The target was a DUF3887 domain-containing protein from Alteromonadales.

Target sequence: MELSRILLLTFLFSFQSNAEVFDAKSFFESSIDNTTAKAHEFVDLYLTQKNFKKAHEFLCSDIAERTPLSSLEAVYEQLNKFADLSKFKNPEIIDANVQLHKTEPYGLVNYVVVLKDKDNQKLTGYVSFRANNACMWGWRFQPMITKSFNS

Starting minibinder: HVRDILVLIEELDDVDLLRLAIEIYRKLPKEGRRIIVLASSDDEERQEELGRSSRDFLIKEGGVPEEDIEIILMDPDKEDDDDIIKKVFERR

Co-folded model of the target and the binder:
């Protein structure tokens, strides 16, 4: 059970050096630094550019094996039926969090992304990355927005 | 800047996740930090038990103040992770 801890795994691999106890805060801050631009890039590629091939390359390899390129396109087309996606621009990350999950021993970094149209209607996105290698674990966009997180 | 630590708890013996959350929590800036427990079960009585057990552990073993702990009860068959994440941001 201790081997499932993110910090313990990193610590074990550092036994060959004069390593200090690993700093969880520093680990997740580095993960945020490595994934913030990726979150913006993915949203732009997927929603604005419709570049499903490049968006698909963000996925962790195991997720990519289960997620055909056509699935990204189908989800986009389904979303576009409920909201004209061409009207939503300039994605803004409004929050981030760390998520601990039994099946993800390195943890996840989650981002909440908001896009607005000219009438202040919002499209909200949720994108997640594995904290250790910055590959995308999950994503979702919701076409019907009932509340603003900052209103 | 990250202030929320989400912990998915599905079983009473998932205490290693709570210990890790406490370690991270103690290293975050004190202002605005929270541990949010997602107590997940298809049985409502089990959800309540997981939530109470997790809260007690965070307080007793972690010394985490009650105001920094939030419990969200969830049924994995009725809600997905995206709906829960949205609820977390709405409460902030």
């Amino acid at each position: 059970m201790e081997l499932s801890r993110i910090l313990l795994l990193t610590f074990l691999f550092s036994f060959q050096s004069n390593a200090e106890v690993f700093d969880a805060k520093s680990f997740f801050e580095s993960s945020i630094d490595n994934t913030t631009a990726k979150a913006h890039e993915f949203v732009d590629l997927y929603l604005t550019q419709k570049n499903f091939k490049k968006a698909h390359e963000f996925l962790c390899s195991d997720i990519a094996e289960r997620t055909p390129l056509s699935s990204l396109e189908a989800v986009y087309e389904q979303l576009n039926k409920f909201a004209d996606l061409s009207k939503f621009k300039n994605p803004e990350i409004i929050d981030a969090n760390v998520q601990l999950h039994k099946t993800e021993p390195y943890g996840l970094v989650n981002y909440v992304v908001v896009l607005k149209d000219k009438d202040n209607q919002k499209l909200t996105g949720y994108v997640s990355f594995r904290a250790n290698n910055a590959c995308m674990w999950g994503w979702r966009f919701q076409p019907m927005i009932t509340k603003s997180f900052n209103s | 800047h990250v202030r929320d630590i989400l912990v998915l708890i599905e079983e009473l013996d998932d205490v290693d996740l709570l210990r890790l959350a406490i370690e991270i929590y103690r290293k975050l800036p004190k202002e605005g930090r929270r541990i949010i427990v997602l107590a997940s079960s298809d049985d409502e009585e089990r959800q309540e038990e997981l939530g109470r057990s997790s809260r007690d552990f965070l307080i007793k073993e972690g010394g985490v103040p009650e105001e920094d702990i939030e419990i969200i009860l969830m049924d994995p068959d009725k809600e997905d992770d995206d709906d829960i994440i949205k609820k977390v941001f709405e409460r902030r």

All structures and outcomes described here were computed from a model and remain untested by experiment.

The first design combined I5→Q/I85→V in the binder. I5, on the first strand, had rested against target L100, and I85, on the third helix, against target Y126. The pair ranked lower, so the start remained the working design. No reliable binding arrangement emerged, leaving the cause uncertain, although both swaps removed nonpolar surface.

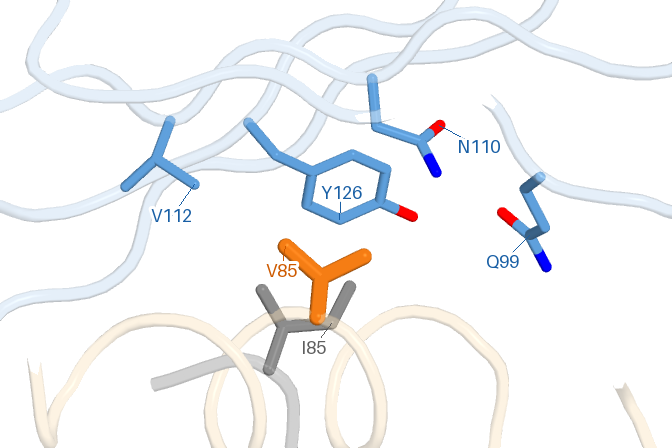
I85→V beside target Q99, N110, V112 and Y126, with the old side chain gray, the new one orange and the target blue. Each close-up shows one of several predicted models, with close polar atoms joined by dashes; the discussion ignores those that don't recur across predictions.

D81→V/K86→L altered the third helix, where D81 had grazed target W137 and K86 had lain against target Y126. This design was predicted to bind far more tightly and became the working design. The binder shifted: L86 met target G125, Y126 and Q142, and binder D82 hydrogen-bonded to that tyrosine, while V81 only brushed target Q99. Leucine plausibly suited the aromatic surface better than lysine, though either swap could have contributed.

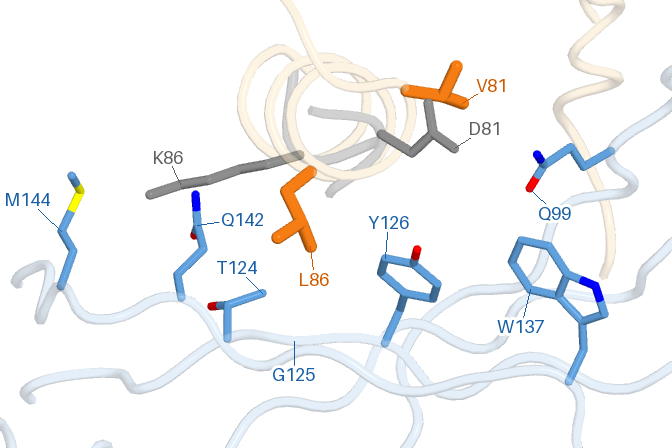
D81→V/K86→L with target Q99, G125, Y126, W137 and Q142.

Next came I5→M/E23→G. I5 had contacted target L100, while E23, on the first helix, had skimmed target F22 and A24. The design ranked far lower. M5 still reached target V98 and L100, but binder L20 lost target F22. Glycine may have loosened the helix, or flexible methionine may have supported the strand less well than branched isoleucine.

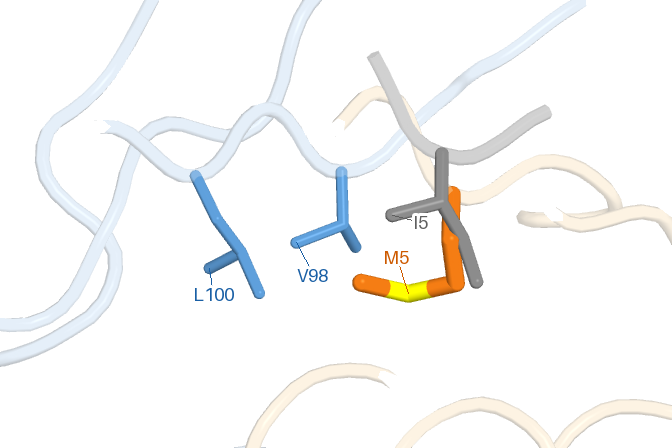
I5→M beside target V98 and L100.

In V2→N/K27→Q, the loop valine had nestled among target I32, A96, N97 and V98, and the first-helix lysine had leaned on target K25. Together the swaps were expected to hurt. Q27 formed hydrogen bonds to the target backbone, but N2 made only glancing contact with target D95 and A96. Lost nonpolar packing may have outweighed the new bonds.

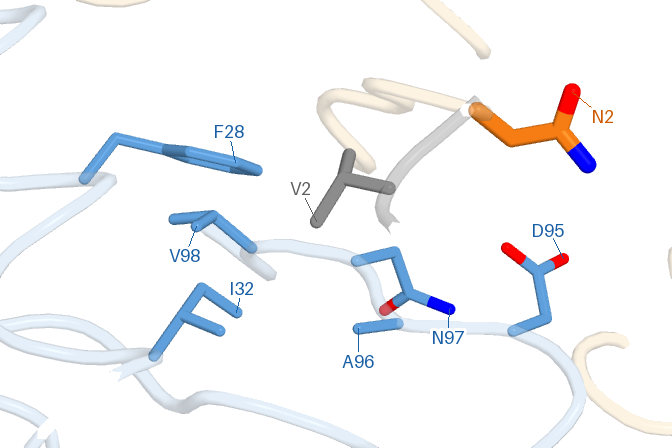
V2→N among target I32, D95, A96, N97 and V98.

L86→K/F89→L changed the third helix, where L86 had covered target G125, Y126 and Q142, and F89 had covered target I94, D95, V112 and T124. Weaker binding was predicted. K86 scarcely reached target Q142, L89 retained target D95 and V112, and binder D82 parted from target Y126. The helix probably sat less snugly, though the two swaps' effects could not be separated.

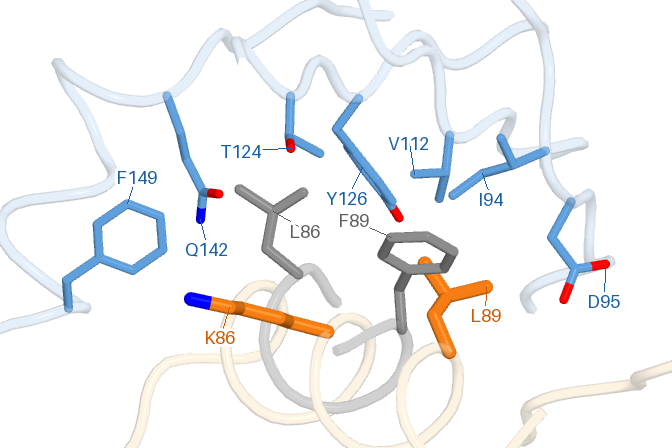
L86→K/F89→L with target I94, D95, V112, T124, Y126 and Q142.

V2→N was then made alone, replacing the valine that lay against target I32, A96, N97 and V98. It ranked below the working design. N2 only grazed target D95 and A96, and binder V7 and I85 lost their packing too. A polar amide appeared to be a poor substitute for valine in this partly hydrophobic niche.

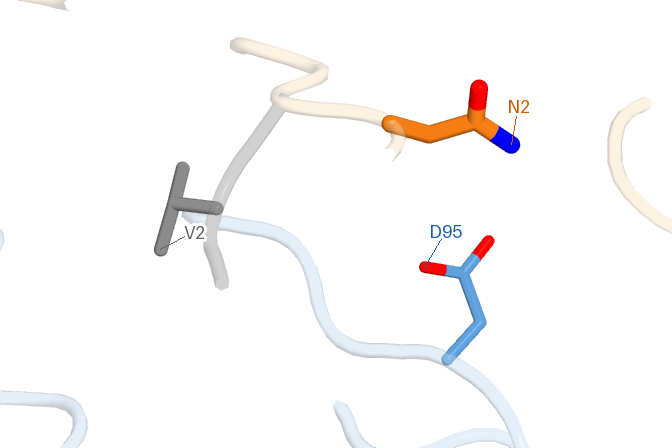
V2→N near target D95, with the old binder laid onto the new pose.

L6→F changed a first-strand residue that had touched target N97 and shared backbone hydrogen bonds with target V98 and L100. The swap was predicted to tighten binding and was carried forward. F6 preserved those interactions and also reached target Q99 in this model. The larger ring probably covered more of the target's strand without disturbing the pairing.

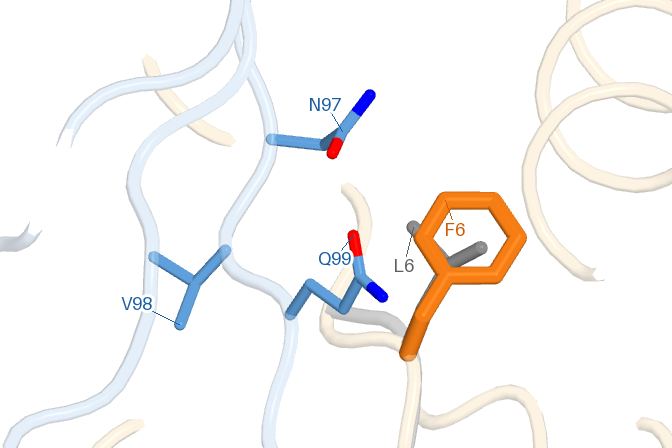
L6→F alongside target N97, V98 and Q99.

K27→H/D82→G replaced two charged residues. K27 had touched target K25 and formed a salt bridge with target D23; D82 had bridged to target R140 and hydrogen-bonded to target Y126. The result ranked higher and became the working design. H27 stayed against target K25, G82 barely reached its former partners, and binder V81 settled onto target Q99. The contacts did not readily explain the gain, although exposed salt bridges often contribute little because water competes for the charges.

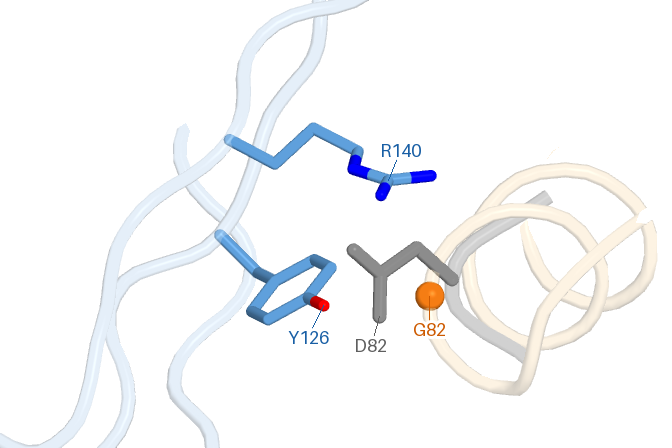
D82→G near target Y126 and R140.

Before I5→Q/F89→M, I5 had pressed on target V98 and L100, and F89 on target I94, V112, V114 and T124. Much weaker binding was predicted for this pair. The binder moved, leaving Q5 just brushing target A96 and M89 against target V112, while binder V2 lost most of its packing. Every design that replaced I5 had fared worse, suggesting that isoleucine helped seat the strand, though it was never swapped alone.

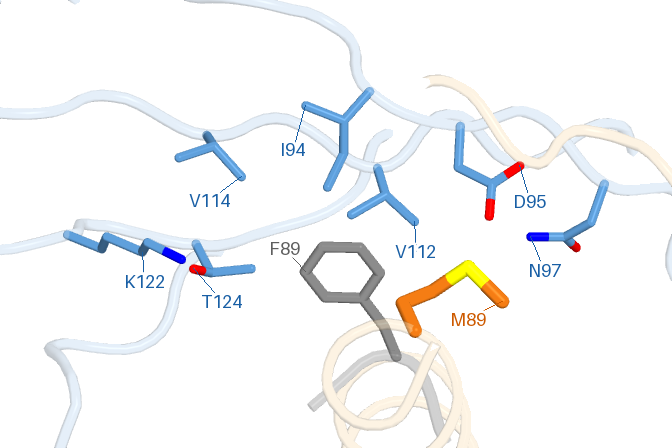
F89→M with target I94, V112, V114 and T124.

D13→E lengthened a loop residue that had no lasting contact with the target. The ranking was essentially unchanged, and the swap was not kept. Glutamate found no steady partner either, which probably explained the indifference.

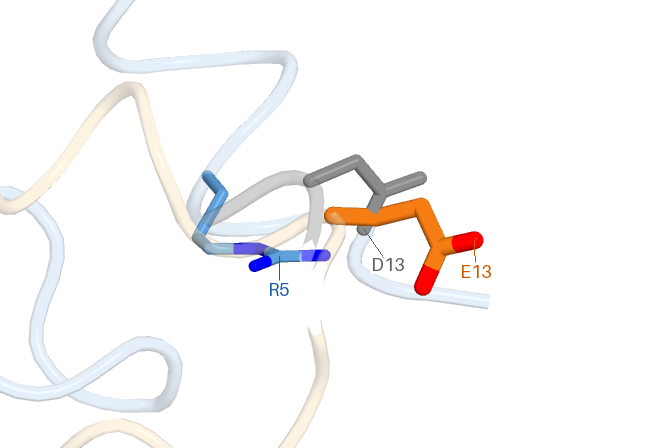
D13→E with target R5.

In D16→R/D83→V, D16 on the first helix had lacked a stable target partner, whereas D83 on the third had formed a salt bridge with target R140. Predicted binding stayed about level, and the working design stood. R16 remained unengaged, V83 skimmed target R140 and Q142, and binder I85 gained target Q99. The bridge seemed dispensable, or its loss was offset.

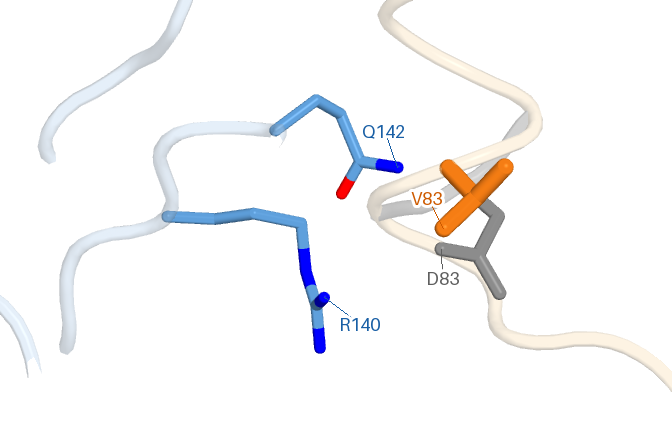
D83→V near target R140 and Q142.

L8→M/I24→M involved the first strand and first helix. L8 had touched target H101 and bonded through its backbone to target L100, while I24 had met target F28 and L100. The design ranked about the same and was set aside. M8 kept leucine's interactions, and M24 added target F27 and V98. Both sites apparently accepted another nonpolar side chain, with methionine's flexibility perhaps cancelling the value of its reach.

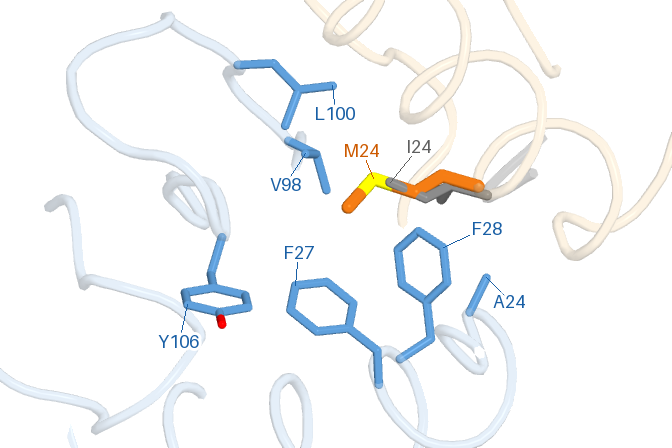
I24→M among target F27, F28, V98 and L100.

L17→P/F89→S replaced a first-helix leucine lying against target H101 and K102, and the ring spanning target I94, V112, V114 and T124. The pair was expected neither to help nor to hurt appreciably, and was not adopted. P17 kept leucine's partners and added target L100, while S89 made only faint contact. A new hydrogen bond from binder E10 to target H101 may have compensated, but F89 appeared less essential than its packing suggested.

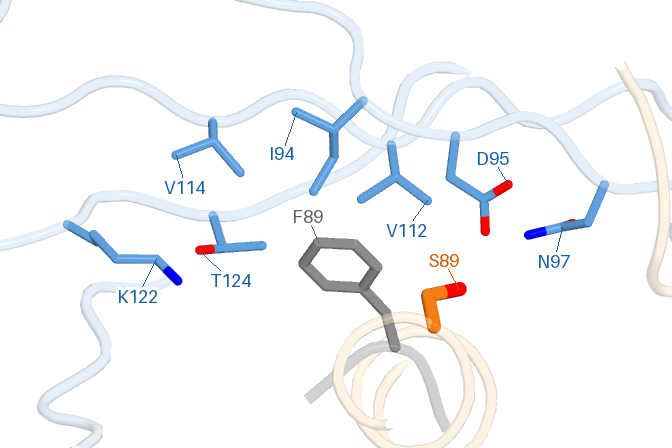
F89→S with target I94, D95, N97, V112, V114 and T124.

For V7→L/D16→E, the strand valine had rested on target L100, and the aspartate had held no steady contact. Little change in binding was predicted, so the working design stayed. L7 still met target L100 and E16 remained free, as might be expected of swaps that preserved each residue's chemistry.

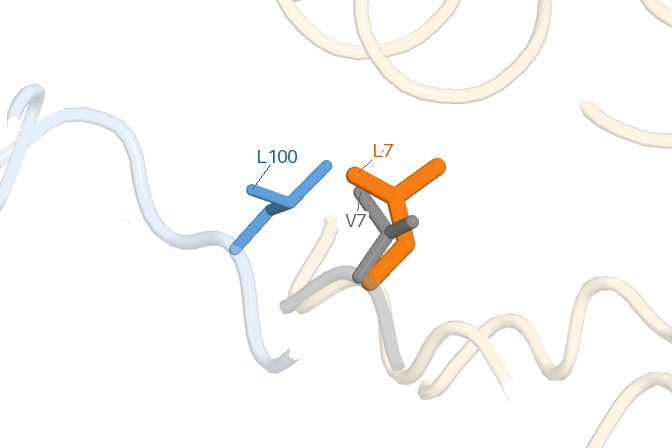
V7→L beside target L100.

E90→D shortened a third-helix residue that had formed a salt bridge with target K122 and a hydrogen bond with target T124. It ranked roughly level with the working design and was not retained. D90 maintained neither interaction, implying that they had added little.

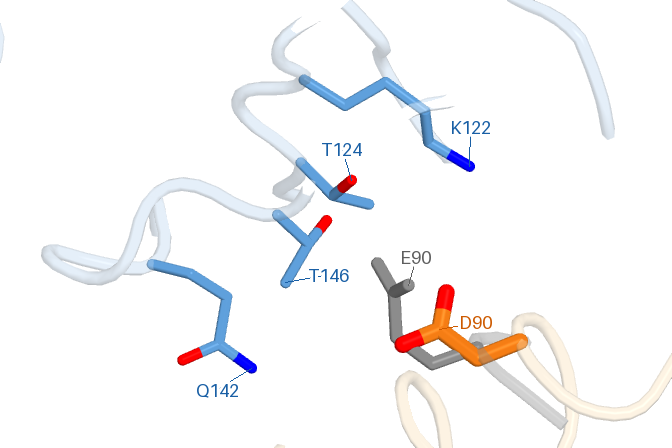
E90→D near target K122, T124, Q142 and T146.

The best design overall carried L6→F/K27→H/D81→V/D82→G/K86→L and ranked far higher than the start, with a confidently modelled interface.

Final minibinder: HVRDIFVLIEELDDVDLLRLAIEIYRHLPKEGRRIIVLASSDDEERQEELGRSSRDFLIKEGGVPEEDIEIILMDPDKEDVGDIILKVFERR

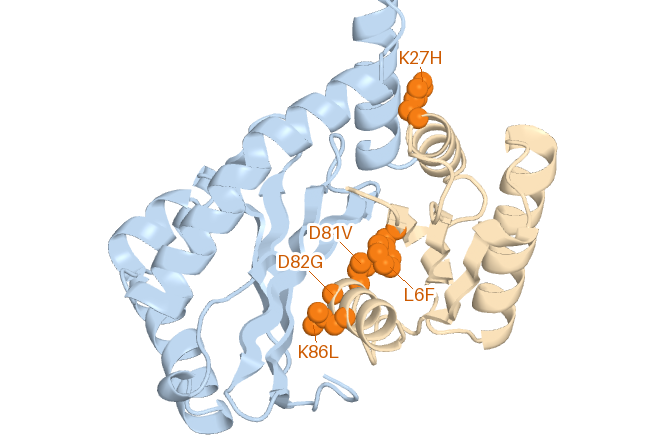
The whole final complex, with the target pale blue, the binder pale orange and side chains that differ from the start as orange spheres.

The predictions favored a binder strand paired through the backbone of positions 4, 6 and 8 with target V98 and L100, surrounded by nonpolar side chains. Single swaps supported valine over asparagine at binder position 2 and phenylalanine over leucine at 6. Paired swaps pointed less directly to isoleucine at 5, leucine at 86 against target Y126 together with valine at 81, and histidine at 27 together with glycine at 82. Binder L20 and I24 completed the hydrophobic cover around target L100, and positions 7, 8 and 24 tolerated other nonpolar residues.

The models disfavored polar amides at binder positions 2 and 5, as well as the combinations I5→M/E23→G and L86→K/F89→L. By contrast, the salt bridges from binder positions 82, 83 and 90, and in one pairing even the ring at 89, could be lost without a predicted penalty.